Designing a minibinder for a cyclophilin-like fold protein from Vibrio

Target sequence: MRQAYRFNQWVRCVLVSGVWMFPCIVNAEVNSAGLEENMVKIRFIFDDCSVSGTLKSSASTDDFVRQLPLTLDLQDYANTEKIAYLPNKLTREGAPSGTQSKAGDISYYAPWGNLVIFYKDFGYASGLIKLGQIDDGIHCFISKETNSVTIEKVN

Starting binder sequence: MYERILGGLEALLEFIEAALEEKKATGKASKEAMEIAERIFDLLAELVYEYFEEKRKAGGEPQKSEEMKKIMEVMDEINEAMAELKDN

Co-folded model of the target and the binder:
């Protein structure tokens, strides 16, 4: 389509033939659209601490975000993770059967219906769905006490 | 419902352990066995969720019951075995 090609050329791709920038511009345009639709920012608010996280958009993540804001009680499990039971389950549609867990992961464990925040590495688990990861403030989760947390979407 | 869920989980664990023995003998895990185990796990996981949810809605603390502790223990064993089966 001659028109479509020439239209893109005058905006960004007029930056000289012979420069590999042309492929980068096309890729950046596609990636920008994908990135904006694929990421959701959230915040965990404790009494004296806050944590930021980024979720990757999926059917499971959409179900989780629709429940926000939430105030939940976190419990320590196995000295590797904090868990909180969600009021409504998340769909497993499009999710893999299980996943490998790493410190900083924000996940959902379908068999028990709980949100999981890993603060230590954990191996593979069937029924685990990764939703995203902590960006900053993970230390707020490493308390001896059961912590009340408010989770909200960042606008 | 407890006995059926637990029996199903224990049978799944036995199936995975047999697949691990085959892996040790042949040097590689069966893709068919891994897929079957994952599908059975998915079905049992839904039953576990519904059982757990029924207990929560009844005002209990299901994570503290001996029945749920046993279910959780067997599921932890299954996940450990699955991790080993999927390991290169």
């Amino acid at each position: 389509m001659r028109q479509a090609y020439r239209f893109n050329q005058w905006v960004r791709c007029v930056l000289v033939s012979g420069v590999w920038m042309f492929p980068c511009i096309v890729n950046a345009e596609v990636n920008s659209a994908g990135l904006e639709e694929n990421m959701v920012k959230i915040r965990f608010i404790f009494d004296d601490c806050s944590v930021s996280g980024t979720l990757k958009s999926s059917a499971s993540t959409d179900d989780f975000v629709r429940q926000l804001p939430l105030t939940l009680d976190l419990q320590d499990y196995a000295n590797t993770e904090k868990i909180a039971y969600l009021p409504n389950k998340l769909t497993r549609e499009g999710a893999p059967s299980g996943t490998q867990s790493k410190a900083g992961d924000i996940s959902y464990y379908a068999p028990w219906g709980n949100l999981v925040i890993f603060y230590k590495d954990f191996g593979y688990a069937s029924g685990l769905i990764k939703l995203g990861q902590i960006d900053d403030g993970i230390h707020c989760f490493i308390s001896k006490e059961t912590n009340s947390v408010t989770i909200e979407k960042v606008n | 419902m407890y006995e059926r869920i637990l029996g199903g989980l224990e049978a799944l664990l036995e199936f995975i352990e047999a697949a691990l023995e085959e892996k040790k003998a042949t040097g590689k895990a069966s893709k068919e066995a891994m897929e079957i185990a994952e599908r059975i796990f998915d079905l049992l996981a839904e039953l576990v969720y519904e059982y757990f949810e029924e207990k929560r809605k009844a005002g209990g603390e299901p994570q503290k019951s001996e029945e749920m502790k046993k279910i959780m223990e067997v599921m932890d064993e299954i996940n450990e075995a699955m991790a080993e089966l999927k390991d290169n």

All structures and binding effects here are computed predictions, not experimental findings.

Q: The starting binder's second helix receives leucine in place of Asp42, which salt-bridges to target Arg92, and isoleucine in place of Val48, which rests on target Pro111. Which way does predicted affinity shift?

A: Neither way appreciably, so the starting design remains the reference. Leu42 lies against target Arg92 and Ser97, and Ile48 reaches Trp112 as well as Pro111. Added packing may offset the lost charge pair.

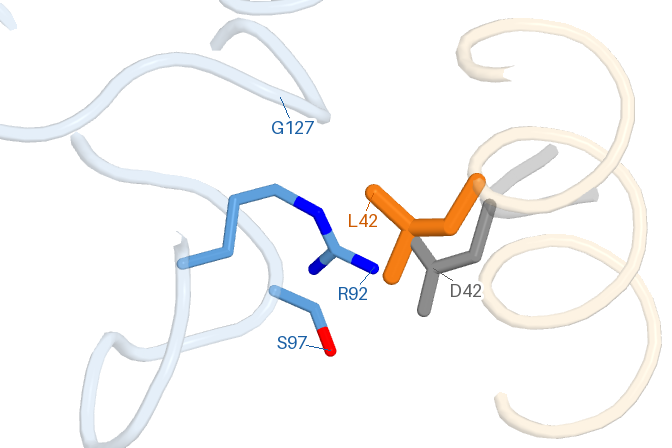
Leucine in place of Asp42 near target Arg92, Ser97 and Gly127, with the old binder overlaid on the new pose (old side chain gray, new orange, target blue). Each close-up shows one of several predicted models, with close polar atoms joined by dashes; the text goes by what most predictions agree on, which may be fewer bonds.

Q: Isoleucine in place of Val48 now comes with aspartate in place of Glu46, which salt-bridges to target Lys89. Does this tend to improve or spoil binding?

A: It is predicted to improve it, and both mutations enter the reference. Asp46 pairs with target Arg92 instead, while Ile48 stays on Pro111. The shorter acid may suit this basic loop better, though neither mutation is tested alone.

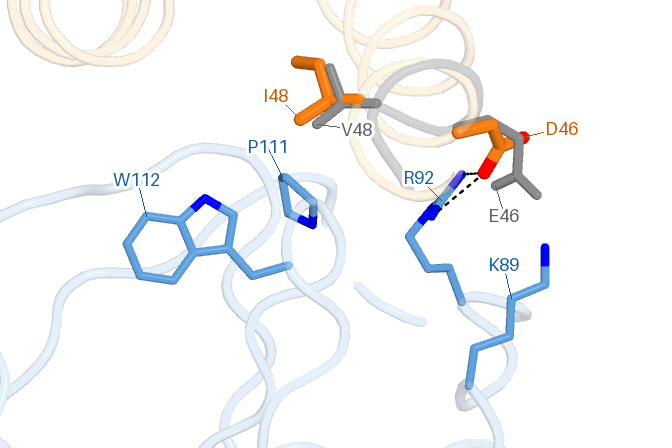
Aspartate in place of Glu46 and isoleucine in place of Val48, with target Lys89, Arg92, Pro111 and Trp112.

Q: Binder Tyr49 touches target Lys89 and Gly113 and hydrogen-bonds to Pro111, backbone to backbone. Binder Arg56 touches target Tyr85 and bonds to Trp112's backbone. With valine in place of Tyr49 and isoleucine in place of Arg56, is the binder less sticky?

A: Yes, far less in the model, which finds no reliable bound arrangement. Valine probably cannot cover the loops as the ring does, and isoleucine offers no side-chain hydrogen bond.

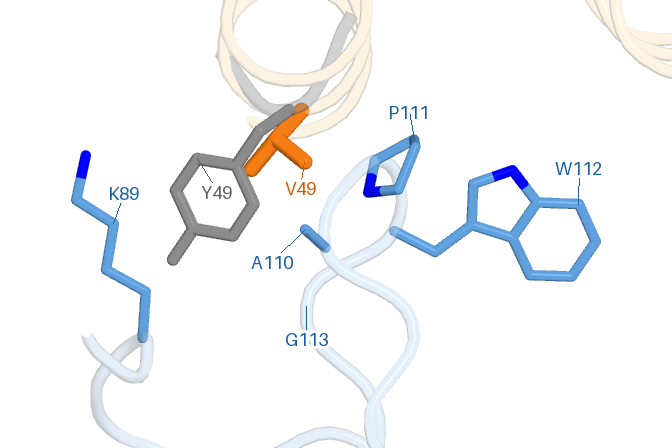
Valine in place of Tyr49, overlaid on the earlier pose near target Lys89, Pro111, Trp112 and Gly113.

Q: Is binding better with alanine in place of Asp46, the partner of target Arg92, and asparagine in place of Arg56, which reaches target Tyr85 and Trp112?

A: No, it is predicted to be much worse, with no dependable placement. Alanine cannot form a salt bridge and asparagine has less reach than arginine, so either could be responsible.

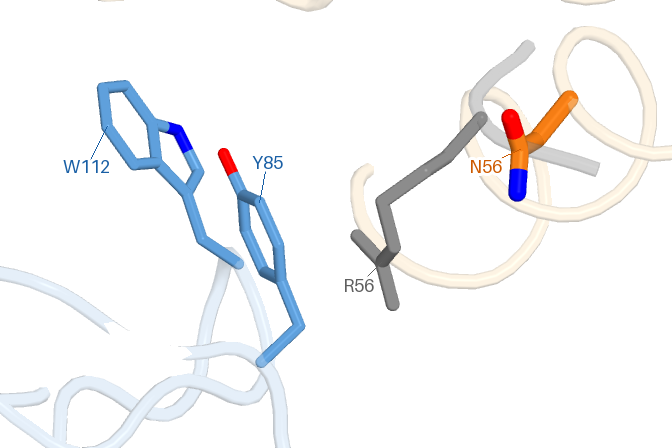
Asparagine in place of Arg56, overlaid on the earlier pose near target Tyr85 and Trp112.

Q: Binder Phe41 rests on target Pro111 and Ser126. Asn79, on the binder's third helix, touches target Ala125 and hydrogen-bonds to Ser126's backbone. What is the likely effect of leucine in place of Phe41 and isoleucine in place of Asn79?

A: Likely a large loss in predicted binding, and the complex is uncertain. Leucine lacks the ring's flat surface, while isoleucine may leave a target backbone group without a partner.

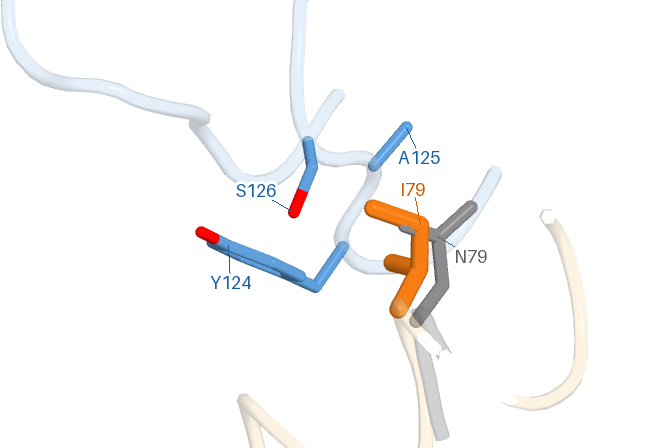
Isoleucine in place of Asn79, overlaid on the earlier pose near target Tyr124, Ala125 and Ser126.

Q: Which way does affinity move with valine in place of Ile48, on target Pro111, and leucine in place of Tyr49, against target Lys89, Pro111 and Gly113?

A: Sharply downward, by prediction. Val48 only grazes Pro111, and Leu49 touches Lys89 and Pro111 but loses Gly113 and the backbone bond. Binder Glu38 and Arg56 also lose hydrogen bonds, although Asn79 gains one. Since the starting design accommodates Val48, losing tyrosine is the likelier cause, perhaps because its ring seats the helix.

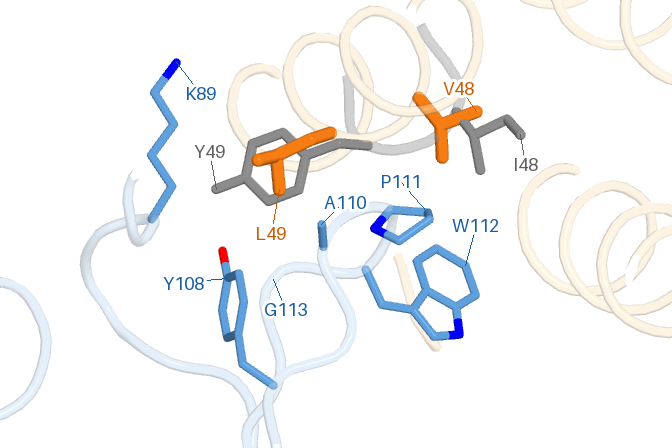
Leucine in place of Tyr49 and valine in place of Ile48, with target Lys89, Pro111, Trp112 and Gly113.

Q: Binder Arg56 contacts target Tyr85 and Trp112, while Met68, on the third helix, only brushes Trp112. Do histidine in place of Arg56 and isoleucine in place of Met68 improve or spoil binding?

A: They seem to do neither in the model, and the reference stands. His56 keeps Tyr85 but loses the bond to Trp112's backbone, and Ile68 makes no lasting contact. That bond therefore appears dispensable.

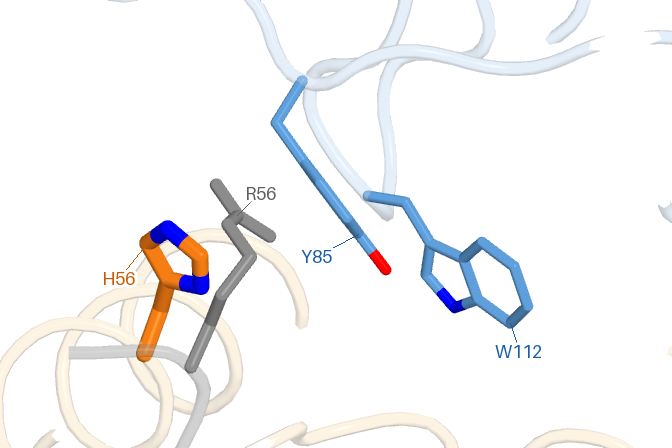
Histidine in place of Arg56, with target Tyr85 and Trp112.

Q: With methionine in place of Phe41, on target Pro111 and Ser126, and phenylalanine in place of Asn79, on target Ala125 and Ser126, does the binder become less sticky?

A: Yes, it is expected to be far less sticky, and no trustworthy complex emerges. The same ring and amide are removed as before, suggesting that hydrophobic bulk alone cannot replace at least one of them.

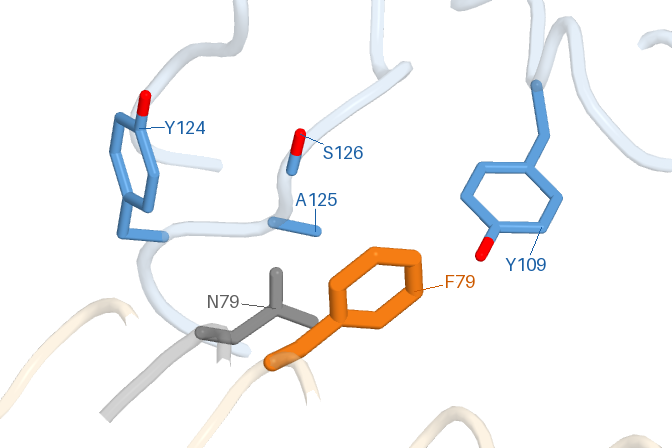
Phenylalanine in place of Asn79, with target Tyr109, Tyr124, Ala125 and Ser126.

Q: Binder Glu38, on the second helix, hydrogen-bonds to target Ser97, and Met72, on the third, lies against target Trp112. Is binding better with glutamine in place of Glu38 and tyrosine in place of Met72?

A: No, it is predicted to be worse. Gln38 touches Ser97 without the hydrogen bond. Tyr72 contacts Trp112, but binder Phe52 no longer does. A weaker neutral acceptor or a crowding ring may outweigh a new bond from binder Lys86 to target Tyr124.

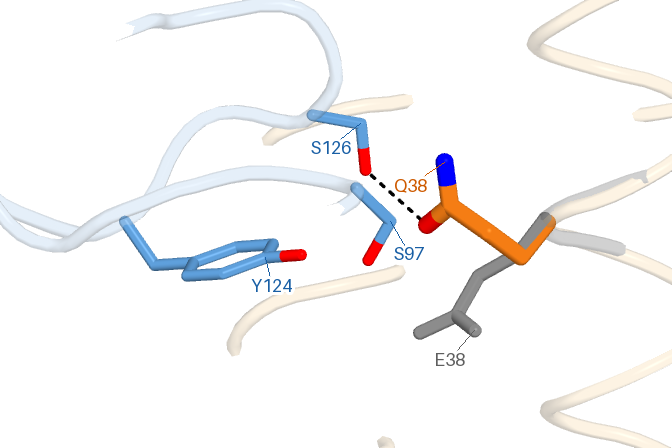
Glutamine in place of Glu38 near target Ser97, Tyr124 and Ser126, with the old binder overlaid on the new pose.

Q: What is the likely effect of arginine in place of Met72, on target Trp112, and leucine in place of neighboring Met75, on target Tyr109 and Pro111?

A: Likely a gain in predicted binding, and both mutations join the reference. Arg72 spans target Tyr77 and Trp112, Leu75 turns to Trp112, and binder Phe41 adds target Gly127. Arginine's flat, charged tip suits aromatic rings and leucine supplies compact nonpolar packing, so both may contribute.

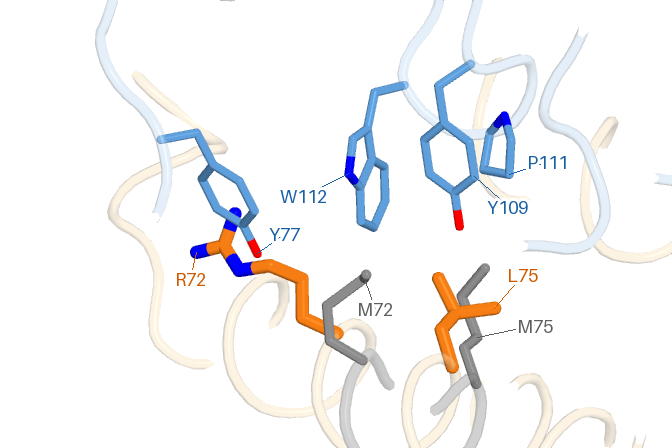
Arginine in place of Met72 and leucine in place of Met75, with target Tyr77, Tyr109, Pro111 and Trp112.

Q: Binder Arg72 touches target Tyr77 and Trp112, and Leu75 touches Trp112. Which way does affinity shift with leucine in place of Arg72 and arginine in place of Leu75?

A: Steeply downward in the prediction, with no settled binding arrangement. Composition is unchanged, so placement matters. Position 75 may be too enclosed for a long, charged side chain.

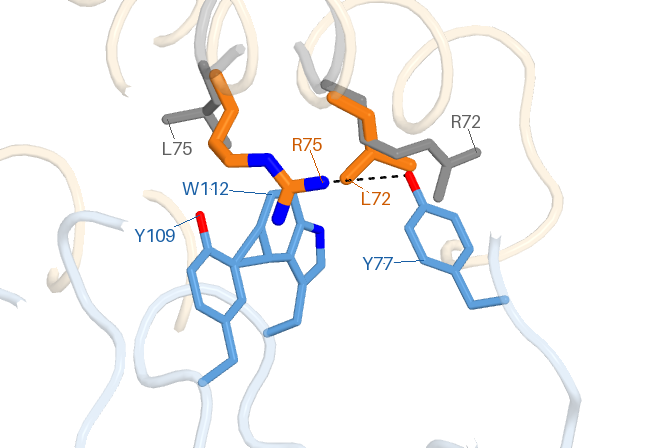
Leucine in place of Arg72 and arginine in place of Leu75, with target Tyr77, Tyr109 and Trp112.

Q: Binder Ala45 sits on target Pro111, and Asp46 pairs with target Arg92. Do leucine in place of Ala45 and glutamate in place of Asp46 improve or spoil binding?

A: They are predicted to spoil it badly. Leu45 touches Arg92 and Pro111, and Glu46 returns to Lys89. Binder Phe41 loses Pro111 and Gly127, and Asp42 loses a hydrogen bond to Arg92. Since the starting design accommodates Glu46, leucine may be wedging the surfaces apart.

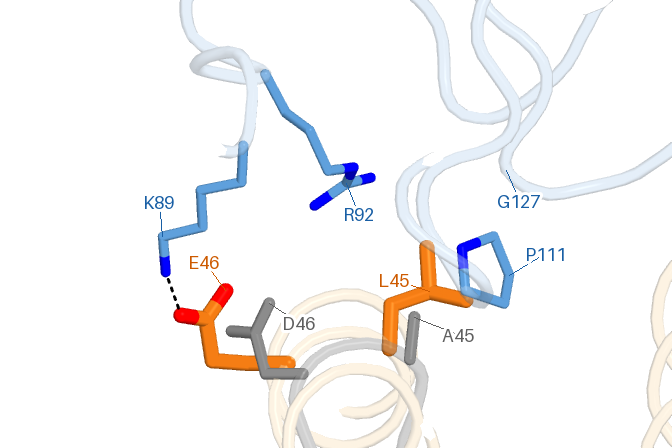
Leucine in place of Ala45 and glutamate in place of Asp46, with target Lys89, Arg92, Pro111 and Gly127.

Q: Binder Phe41 covers target Pro111, Ser126 and Gly127, and Arg72 meets target Tyr77 and Trp112. With proline in place of Phe41 and methionine in place of Arg72, is the binder less sticky?

A: Yes, much less by prediction, and its position is unresolved. Earlier references carry Met72, which points toward proline, a residue that removes the aromatic surface and tends to disrupt helices.

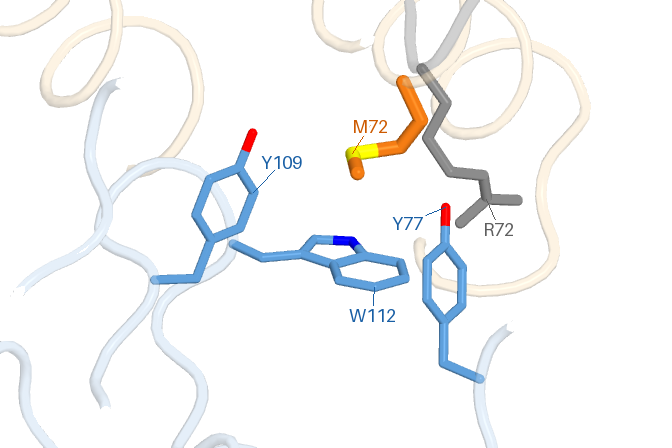
Methionine in place of Arg72, with target Tyr77, Tyr109 and Trp112.

Q: Is binding better with leucine in place of Asp42, which has a backbone hydrogen bond with target Arg92, and histidine in place of Met68, which touches target Trp112?

A: Better, yes, in the model, and both mutations pass into the reference. Leu42 lies against Arg92 and Ser97, and His68 against Trp112. Binder Glu38 regains a bond to target Tyr124, while Phe41 loses Gly127. Leu42 appeared earlier in a pair that brought no gain. With Asp46 now pairing with Arg92, position 42 may be free to pack, though histidine could equally explain the improvement.

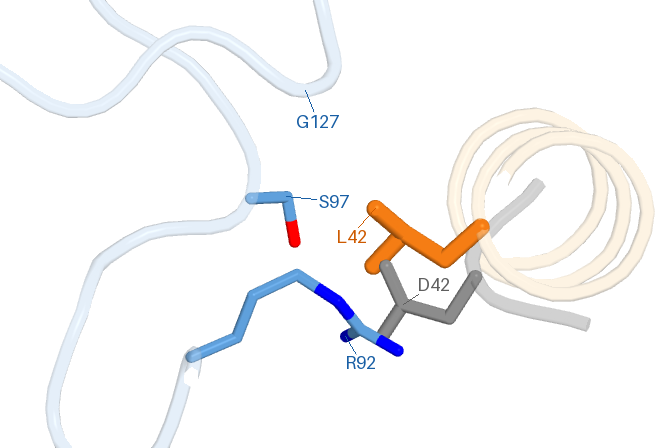
Leucine in place of Asp42, with target Arg92, Ser97 and Gly127.

Q: Binder Phe41 rests on target Pro111 and Ser126, and Tyr49 contacts target Lys89, Pro111, Trp112 and Gly113. What is the likely effect of lysine in place of Phe41 and phenylalanine in place of Tyr49?

A: Likely a severe loss in predicted binding, leaving no convincing complex. Charge on a largely nonpolar patch seems the harsher change, but the missing tyrosine hydroxyl cannot be ruled out.

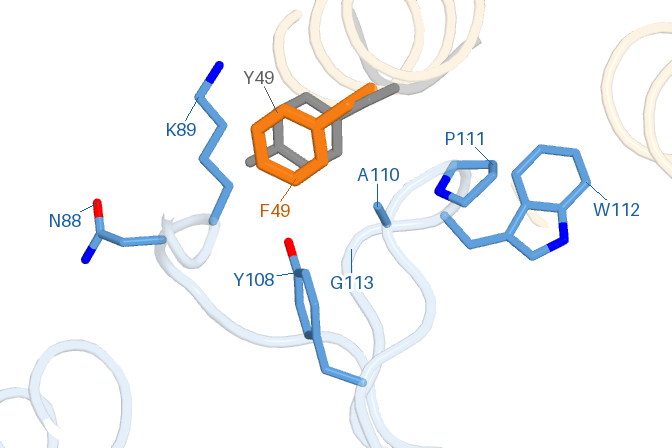
Phenylalanine in place of Tyr49, with target Lys89, Pro111, Trp112 and Gly113.

Q: Gln63, in a binder loop, touches target Tyr85, and Leu75 touches target Trp112. Which way does affinity move with glutamate in place of Gln63 and alanine in place of Leu75?

A: Downward, by prediction, so the reference stays. Glu63 keeps Tyr85, but Ala75 only skims target Tyr109 and Trp112. Lost packing plausibly explains the drop, although the added charge may contribute.

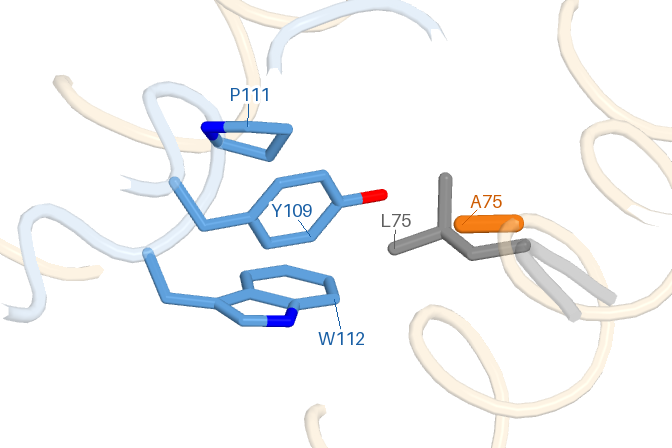
Alanine in place of Leu75, with target Tyr109, Pro111 and Trp112.

The best design carries Leu42, Asp46, Ile48, His68, Arg72 and Leu75. It is predicted to bind far better than the start, with a confidently modelled interface.

Final binder sequence: MYERILGGLEALLEFIEAALEEKKATGKASKEAMEIAERIFLLLADLIYEYFEEKRKAGGEPQKSEEHKKIREVLDEINEAMAELKDN

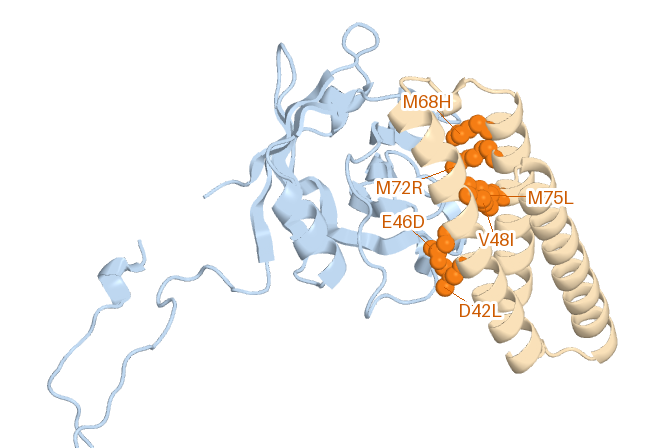
The final complex, with the target pale blue, the binder pale orange and side chains differing from the start as orange spheres.

The predictions favor enclosing the target's Pro111 and Trp112 loop with two helices. On the binder, that means aromatic Phe41, Tyr49 and Phe52, a small residue at 45, and nonpolar Ile48 and Leu75, with His68 and Arg72 also meeting Trp112. Around this center they favor Asp46 and Leu42 at target Arg92, Glu38 near target Ser97 and Tyr124, and Asn79 bonding to the target's Ser126 backbone. Position 56 appears to accept arginine or histidine against target Tyr85.

Because mutations come in pairs, individual preferences remain inferences. The predictions argue against replacing Phe41 or Tyr49, enlarging Ala45, removing the acid at 46, making position 79 nonpolar, or putting a charged or tiny side chain at 75.